# Editing a minibinder against a DUF2795 protein

The target is a DUF2795 domain-containing protein from the Parcubacteria group, possibly just one domain of it: MSYTPMANINPGQVQQYLQGLNFPAEKDEIISNATEKGAGEDILGALRRLPDKSYDNTAEVNEEIGKGDTSE

The starting binder has 91 residues: SQSDEDDDEAIRLAVQYAPDYIKQLDNAVKRGKAKKLVKGLSKEFKMYGPKVGKIFEDFVEENGVMDKSDEEIKAAMAEFFDMLEEELAKR

Predicted complex (target, then binder):
Amino acid sequence: MSYTPMANINPGQVQQYLQGLNFPAEKDEIISNATEKGAGEDILGALRRLPDKSYDNTAEVNEEIGKGDTSE
Amino acid sequence: SQSDEDDDEAIRLAVQYAPDYIKQLDNAVKRGKAKKLVKGLSKEFKMYGPKVGKIFEDFVEENGVMDKSDEEIKAAMAEFFDMLEEELAKR
């Protein structure tokens, strides 16, 4: 009947696709790196919703992703 | 018992990503932002799981990490990840 492919993005899942980045990193660099590492649509969608700015570390990236999840 | 398995996986992930966290910490030290990163990691490890989050918060409190200089924080965090690796090896 119905399904909901909704999954909360956690830092462990995102961190896998942030390996190899040199922080601080730009949003575009983060998305390009994740794409090359094979991130799925859930990860890439979350990254595309990030503010267009420079990020100092993965904790800042994950904090902004969490804001997107609660921006209802 | 199922939550114990989830907690062990969270510890394994934190150990797996420790080299990246150490690189980020080195950059944070150079920018005077080490304490901000420690606060961010507290939130991040809690999202991994409650056990690794508690282990981290207890380590920070017991070692006075938030009262240290940025270079001392870098050293303390390296010790934290070494401790986690030893904890993982027991499992």

The site includes helical target residues (Pro11, Gly12, Gln15, Gln16, Thr58 to Glu60, Asn62, Glu63) and neighboring loop residues (Gln19, Leu21 to Pro24, Asp56, Asn57). The binder faces it with helices 1 and 2. Every structure and every gain, loss or tie here is computed rather than measured. Each step edits the parent, meaning the best binder so far.

## 1. L37F + D67E

The L37F + D67E variant brings no predicted gain or loss, so the parent stays. In helix 2, Phe37 rests against target Asn57 just as leucine does. Binder position 67, in a loop, makes no lasting contact either way.

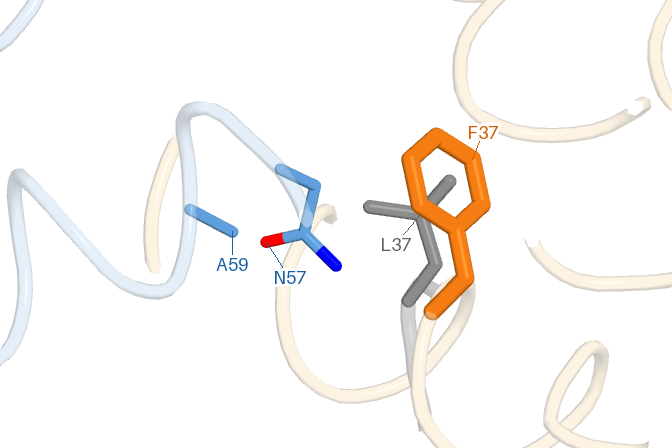
L37F near target Asn57 and Ala59, with the old side chain gray, the new one orange and target residues blue. Only one of the repeated predictions is pictured each time, with dashes for its possible hydrogen bonds; the text follows the consensus of the predictions, so the two can differ.

## 2. K33R + Y48F

K33R + Y48F versus the parent: equivalent in predicted binding, and not kept. Both edits are in helix 2. Arg33 loses lysine's salt bridge to target Asp56, while Phe48 holds on to target Pro11 but leaves Gly12.

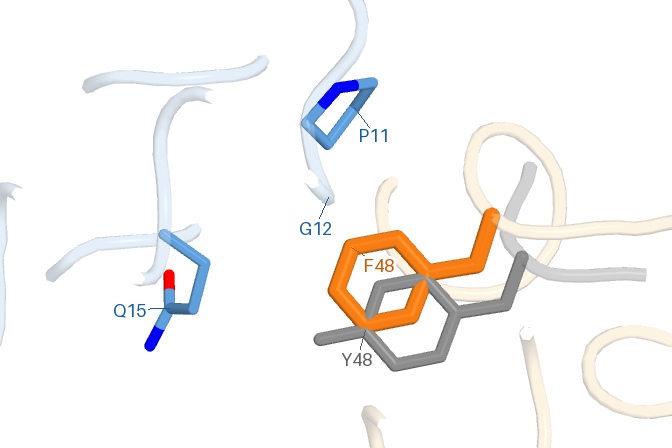
Y48F near target Pro11, Gly12 and Gln15.

## 3. Y17R + N27Y + L37G

Predicted binding for Y17R + N27Y + L37G falls sharply, with no reliable bound arrangement. In the parent's helix 1, Tyr17 lies across target Gly12, Gln15 and Gln19, and Asn27 hydrogen-bonds to the backbone of target Phe23. Both are replaced, and glycine may also loosen helix 2, so blame cannot be assigned.

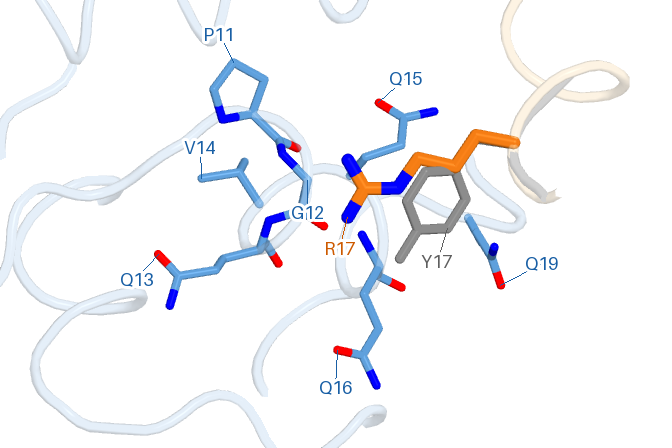
Y17R, overlaid on the parent's pose, near target Gly12, Gln15, Gln16 and Gln19.

## 4. G40D

The G40D variant is a keeper, predicted to bind better. Glycine in helix 2 hardly reaches target Ala59, whereas Asp40 sits against target Asn57 and hydrogen-bonds to it. That bond, or a steadier helix without glycine, may outweigh repulsion from target Glu63 nearby.

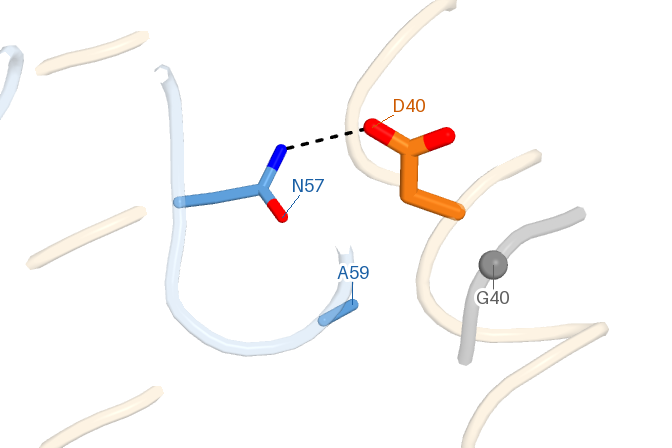
G40D near target Asn57 and Ala59.

## 5. Y17F + L37A + D40A

Against the new parent, Y17F + L37A + D40A is a predicted tie and is set aside. Phe17 loses the hydrogen bond to target Gly12 but covers Gln15, Gln16 and Gln19. The alanines largely release target Asn57, and binder Gln24 now contacts it. Asp40's hydrogen bond is apparently dispensable in this combination.

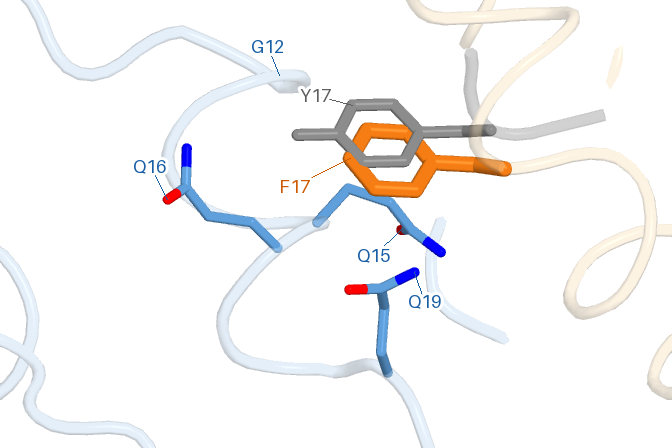
Y17F near target Gly12, Gln15, Gln16 and Gln19.

## 6. L13A + Q24N

For L13A + Q24N, expected binding drops steeply and no dependable pose emerges. In helix 1, Leu13 only grazes target Gly12, but Gln24 contacts target Phe23 and hydrogen-bonds to both the backbone and side chain of Thr58. Asparagine may be too short for this, though neither edit is tested alone.

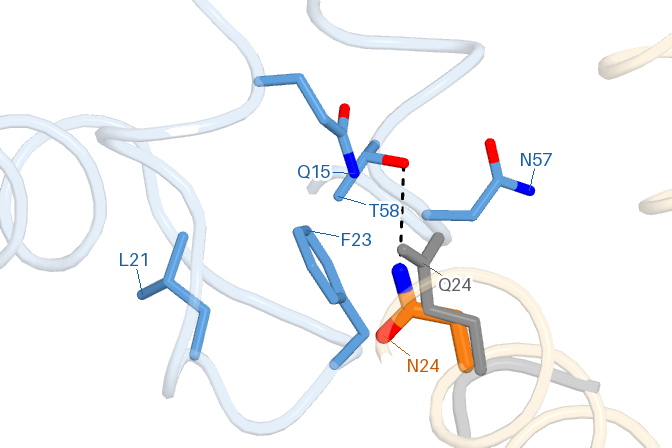
Q24N near target Phe23, Asn57 and Thr58.

## 7. K36Q + D40R

The K36Q + D40R variant is one to drop, predicted to bind far worse and left without a convincing pose. Glutamine cannot form the salt bridges that Lys36 makes from helix 2 to target Asp56 and Glu60. Arginine suits this acidic patch in charge, but may be too long beside target Asn57.

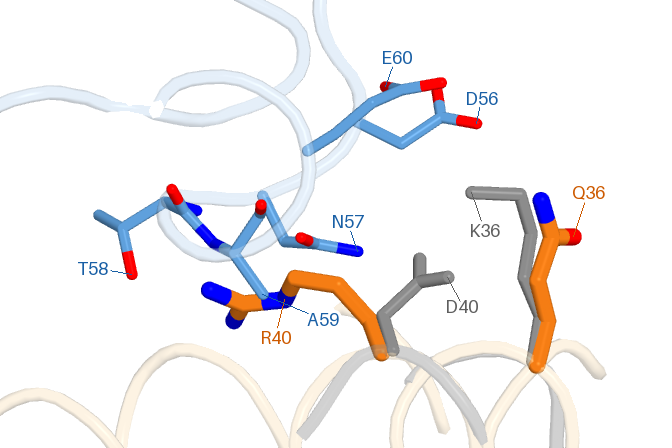
D40R and K36Q, overlaid on the parent's pose, near target Asp56, Asn57 and Glu60.

## 8. Y21E + K43N + M47T

Y21E + K43N + M47T versus the parent: weaker in prediction, and discarded. In helix 1, Glu21 mostly loses the ring's contact with target Gln15. In helix 2, Asn43 touches target Glu63 without lysine's salt bridge, and Thr47 scarcely reaches target Pro11, which methionine covers. Any of these losses could contribute.

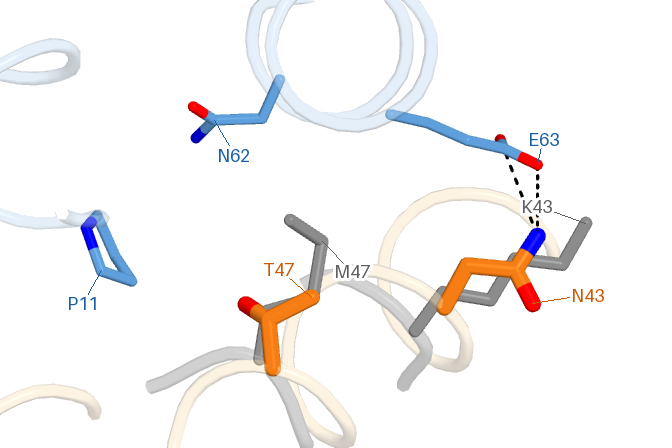
M47T and K43N near target Pro11, Asn62 and Glu63.

## 9. E57D

The predicted change for E57D is negligible, so the parent remains. Binder position 57 is in helix 3, where neither acid engages the target.

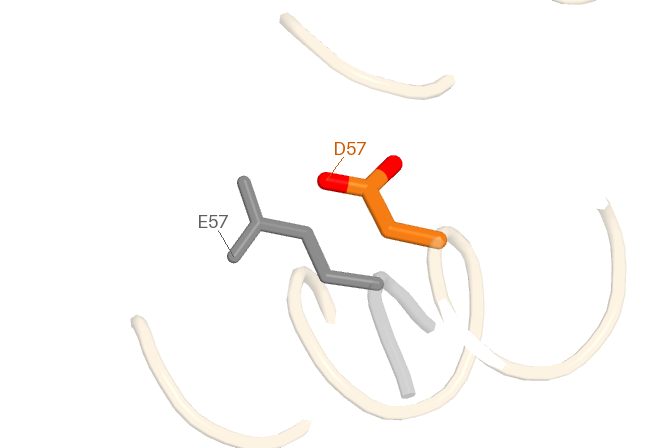
E57D, with no target residue close enough to draw.

## 10. Y17K + L37T

The Y17K + L37T variant is dropped, with worse predicted binding. Lys17 keeps target Gln15 but loses Gly12 and Gln16, and Thr37 only brushes target Asn57. Since alanine is tolerated at binder position 37 in step 5, the missing ring is the likelier cause.

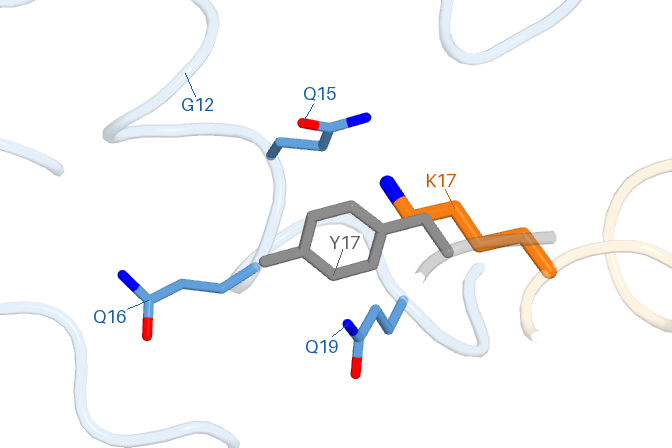
Y17K near target Gly12, Gln15, Gln16 and Gln19.

## 11. R31Y + D40E + Y48I

Compared with the parent, R31Y + D40E + Y48I is predicted to be much weaker, with no trustworthy placement. The edits remove the helix 1 arginine that contacts target Pro24 and pairs with Asp56, lengthen the acid beside target Asn57, and take the ring off target Pro11. Their effects cannot be separated.

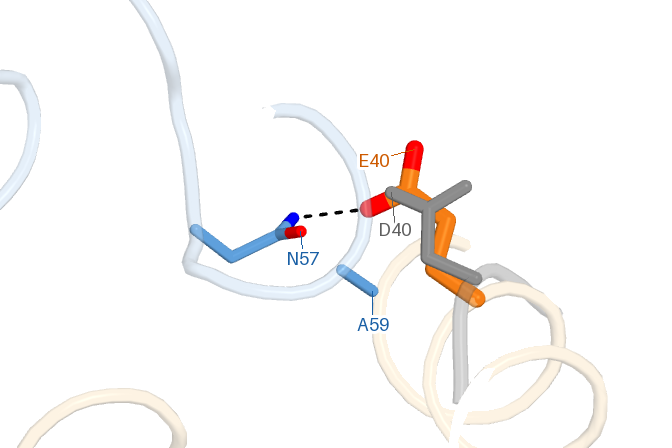
D40E near target Asn57 and Ala59.

## 12. R31K + K43M

Modelled binding decreases for R31K + K43M, so neither is kept. Lys31 retains the charge, yet loses the salt bridge to target Asp56 and most contact with Pro24, suggesting that arginine's reach matters. Uncharged Met43 gives up the bridge to target Glu63.

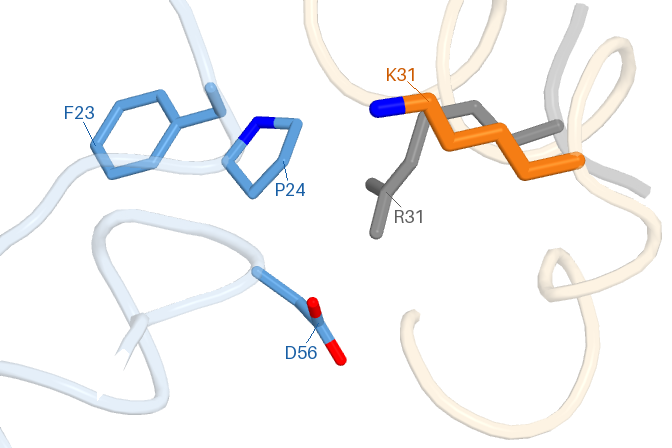
R31K near target Phe23, Pro24 and Asp56.

## 13. L37F + E44L + A75E

The L37F + E44L + A75E variant is predicted to bind better and becomes the parent. In helix 2, Glu44 contacts target Ala59, while Leu44 also reaches Pro11 and Asn62. Phe37 stays on target Asn57, and Glu75 in helix 4 is off the interface. Leucine's nonpolar fit is a plausible explanation, though it is not isolated.

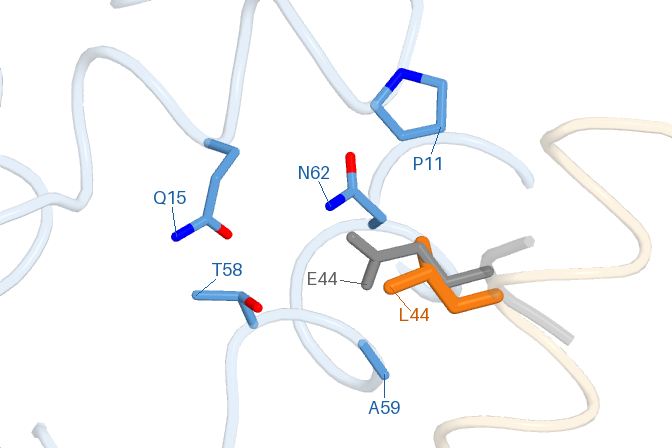
E44L near target Pro11, Ala59 and Asn62.

## 14. S42A + Y48F

S42A + Y48F versus the parent: stronger in prediction, and carried forward. Phe48 adds target Gln15 to tyrosine's contact with Pro11, although binder Leu44 slips off Pro11. Position 42 has no stable target contact, but alanine may firm up helix 2. Y48F is part of a tie in step 2, so its effect may depend on context.

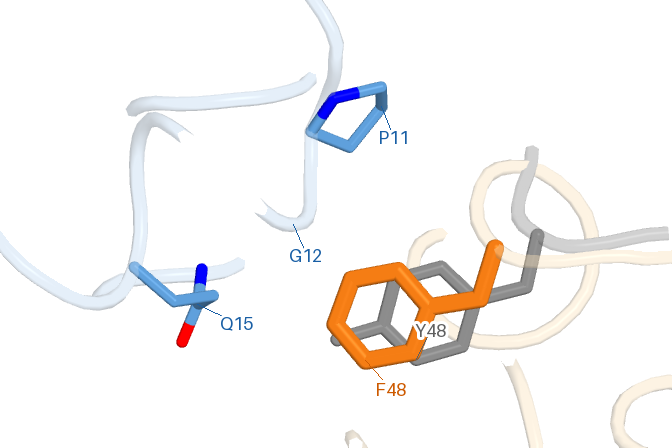
Y48F near target Pro11, Gly12 and Gln15.

## 15. Q2P + Y21F

Predicted binding increases for Q2P + Y21F, making this the parent. Phe21 still lies against target Gln15 but loses tyrosine's hydrogen bond to it. Position 2, at the start of helix 1, stays clear of the target. The contacts do not explain the gain.

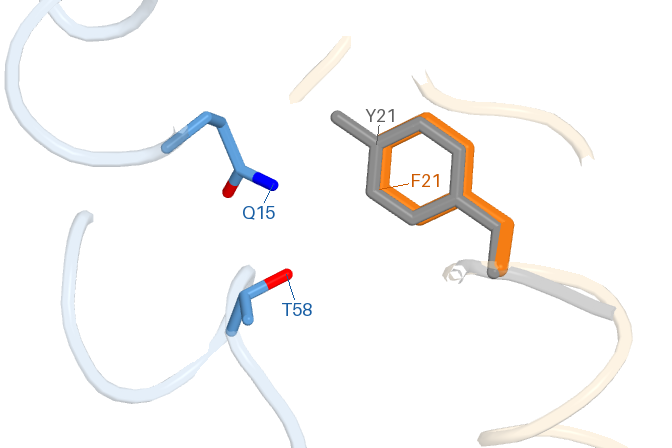
Y21F near target Gln15 and Thr58.

## 16. F21I + D40E

The F21I + D40E variant is rejected, predicted to bind far worse. Ile21 loses most of the ring's contact with target Gln15. Glu40 still hydrogen-bonds to target Asn57 but no longer nestles against it, and remains near the like-charged Glu60. Poorer fit at either position could be responsible.

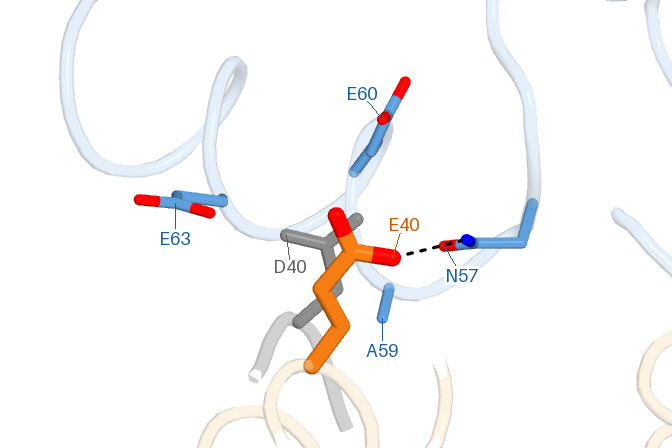
D40E near target Asn57, Ala59, Glu60 and Glu63.

## 17. Y17E + K36I + F37M

Next to the parent, Y17E + K36I + F37M has weaker predicted binding and is not adopted. Glu17 hydrogen-bonds to target Gln19 but loses Gln16. Ile36 forfeits the salt bridges to target Asp56 and Glu60, while Met37 preserves contact with Asn57. The lost ring and lost charge are the likely costs.

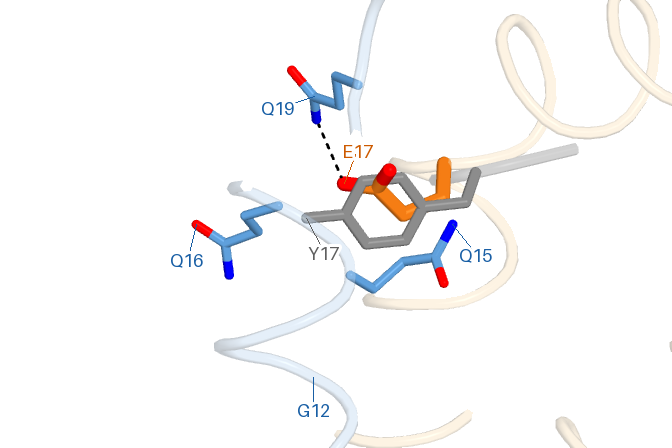
Y17E near target Gly12, Gln15, Gln16 and Gln19.

## 18. K35R + K54R

Expected binding for K35R + K54R is essentially unchanged, and the parent stands. These swaps in helices 2 and 3 conserve charge, and neither position holds a contact with the target.

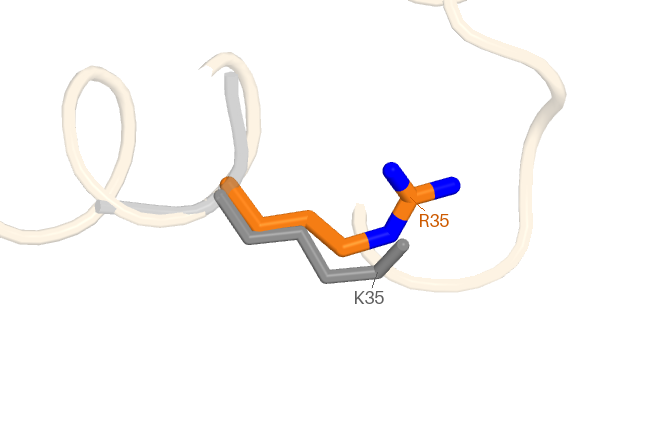
K35R, with no target residue near enough to show.

## 19. Y17F + L25A

The Y17F + L25A variant is predicted neither to gain nor to lose, so it is not kept. Phe17 covers target Gln15, Gln16 and Gln19 without tyrosine's hydrogen bond to the Gln16 backbone, again suggesting that the ring matters more than the hydroxyl. Position 25 in helix 1 stays out of contact.

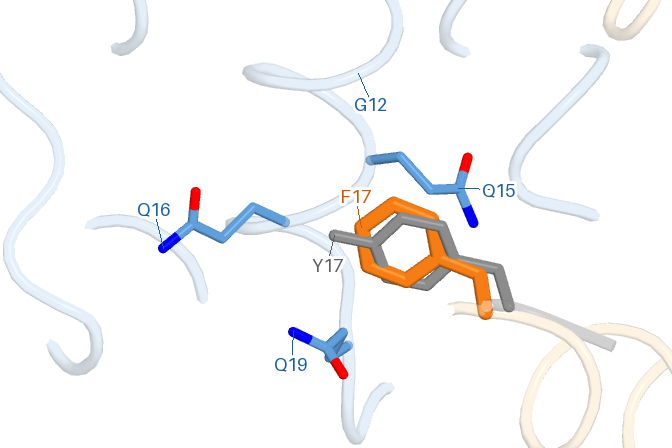
Y17F near target Gly12, Gln15, Gln16 and Gln19.

## The resulting binder

The best design comes from step 15 and carries Q2P + Y21F + L37F + G40D + S42A + E44L + Y48F + A75E. It has a confidently modelled interface and is predicted to bind far better than the start: SPSDEDDDEAIRLAVQYAPDFIKQLDNAVKRGKAKKFVKDLAKLFKMFGPKVGKIFEDFVEENGVMDKSDEEIKEAMAEFFDMLEEELAKR

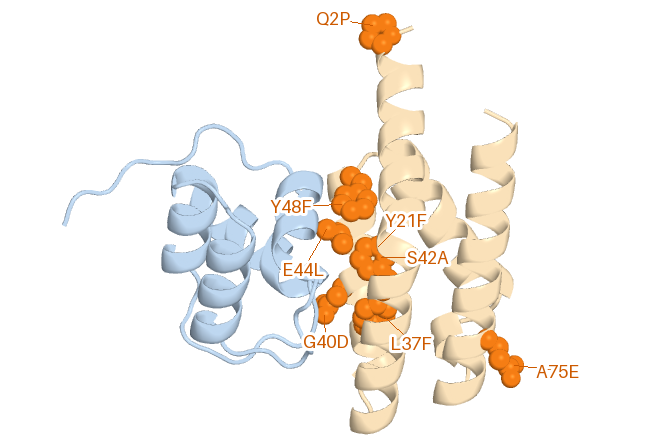
The final complex, with the target pale blue, the binder pale orange and side chains that differ from the start as orange spheres.

## What this target wants

The predictions favor rings against the target's glutamine-rich helix: tyrosine or phenylalanine at binder position 17, and phenylalanine at 21. Nonpolar Leu44, Met47 and Phe48 on the binder cover the adjoining target patch of Pro11, Ala59 and Asn62.

Toward the target's loops, they favor keeping binder Gln24 for hydrogen bonds to Thr58 and Asn27 for the Phe23 backbone. Target Asp56, Glu60 and Glu63 suit the positive charges of binder Arg31, Lys33, Lys36 and Lys43, although the Lys33 bridge appears expendable. Beside target Asn57, binder position 40 does best with something short, aspartate or perhaps alanine, while 37 accepts several nonpolar sizes.

The predictions argue against charged residues at binder positions 17 and 21, shortening Gln24, replacing Arg31, neutralizing Lys36 or Lys43, and long side chains at 40. Each warning rests on combined edits, so the individual costs remain uncertain.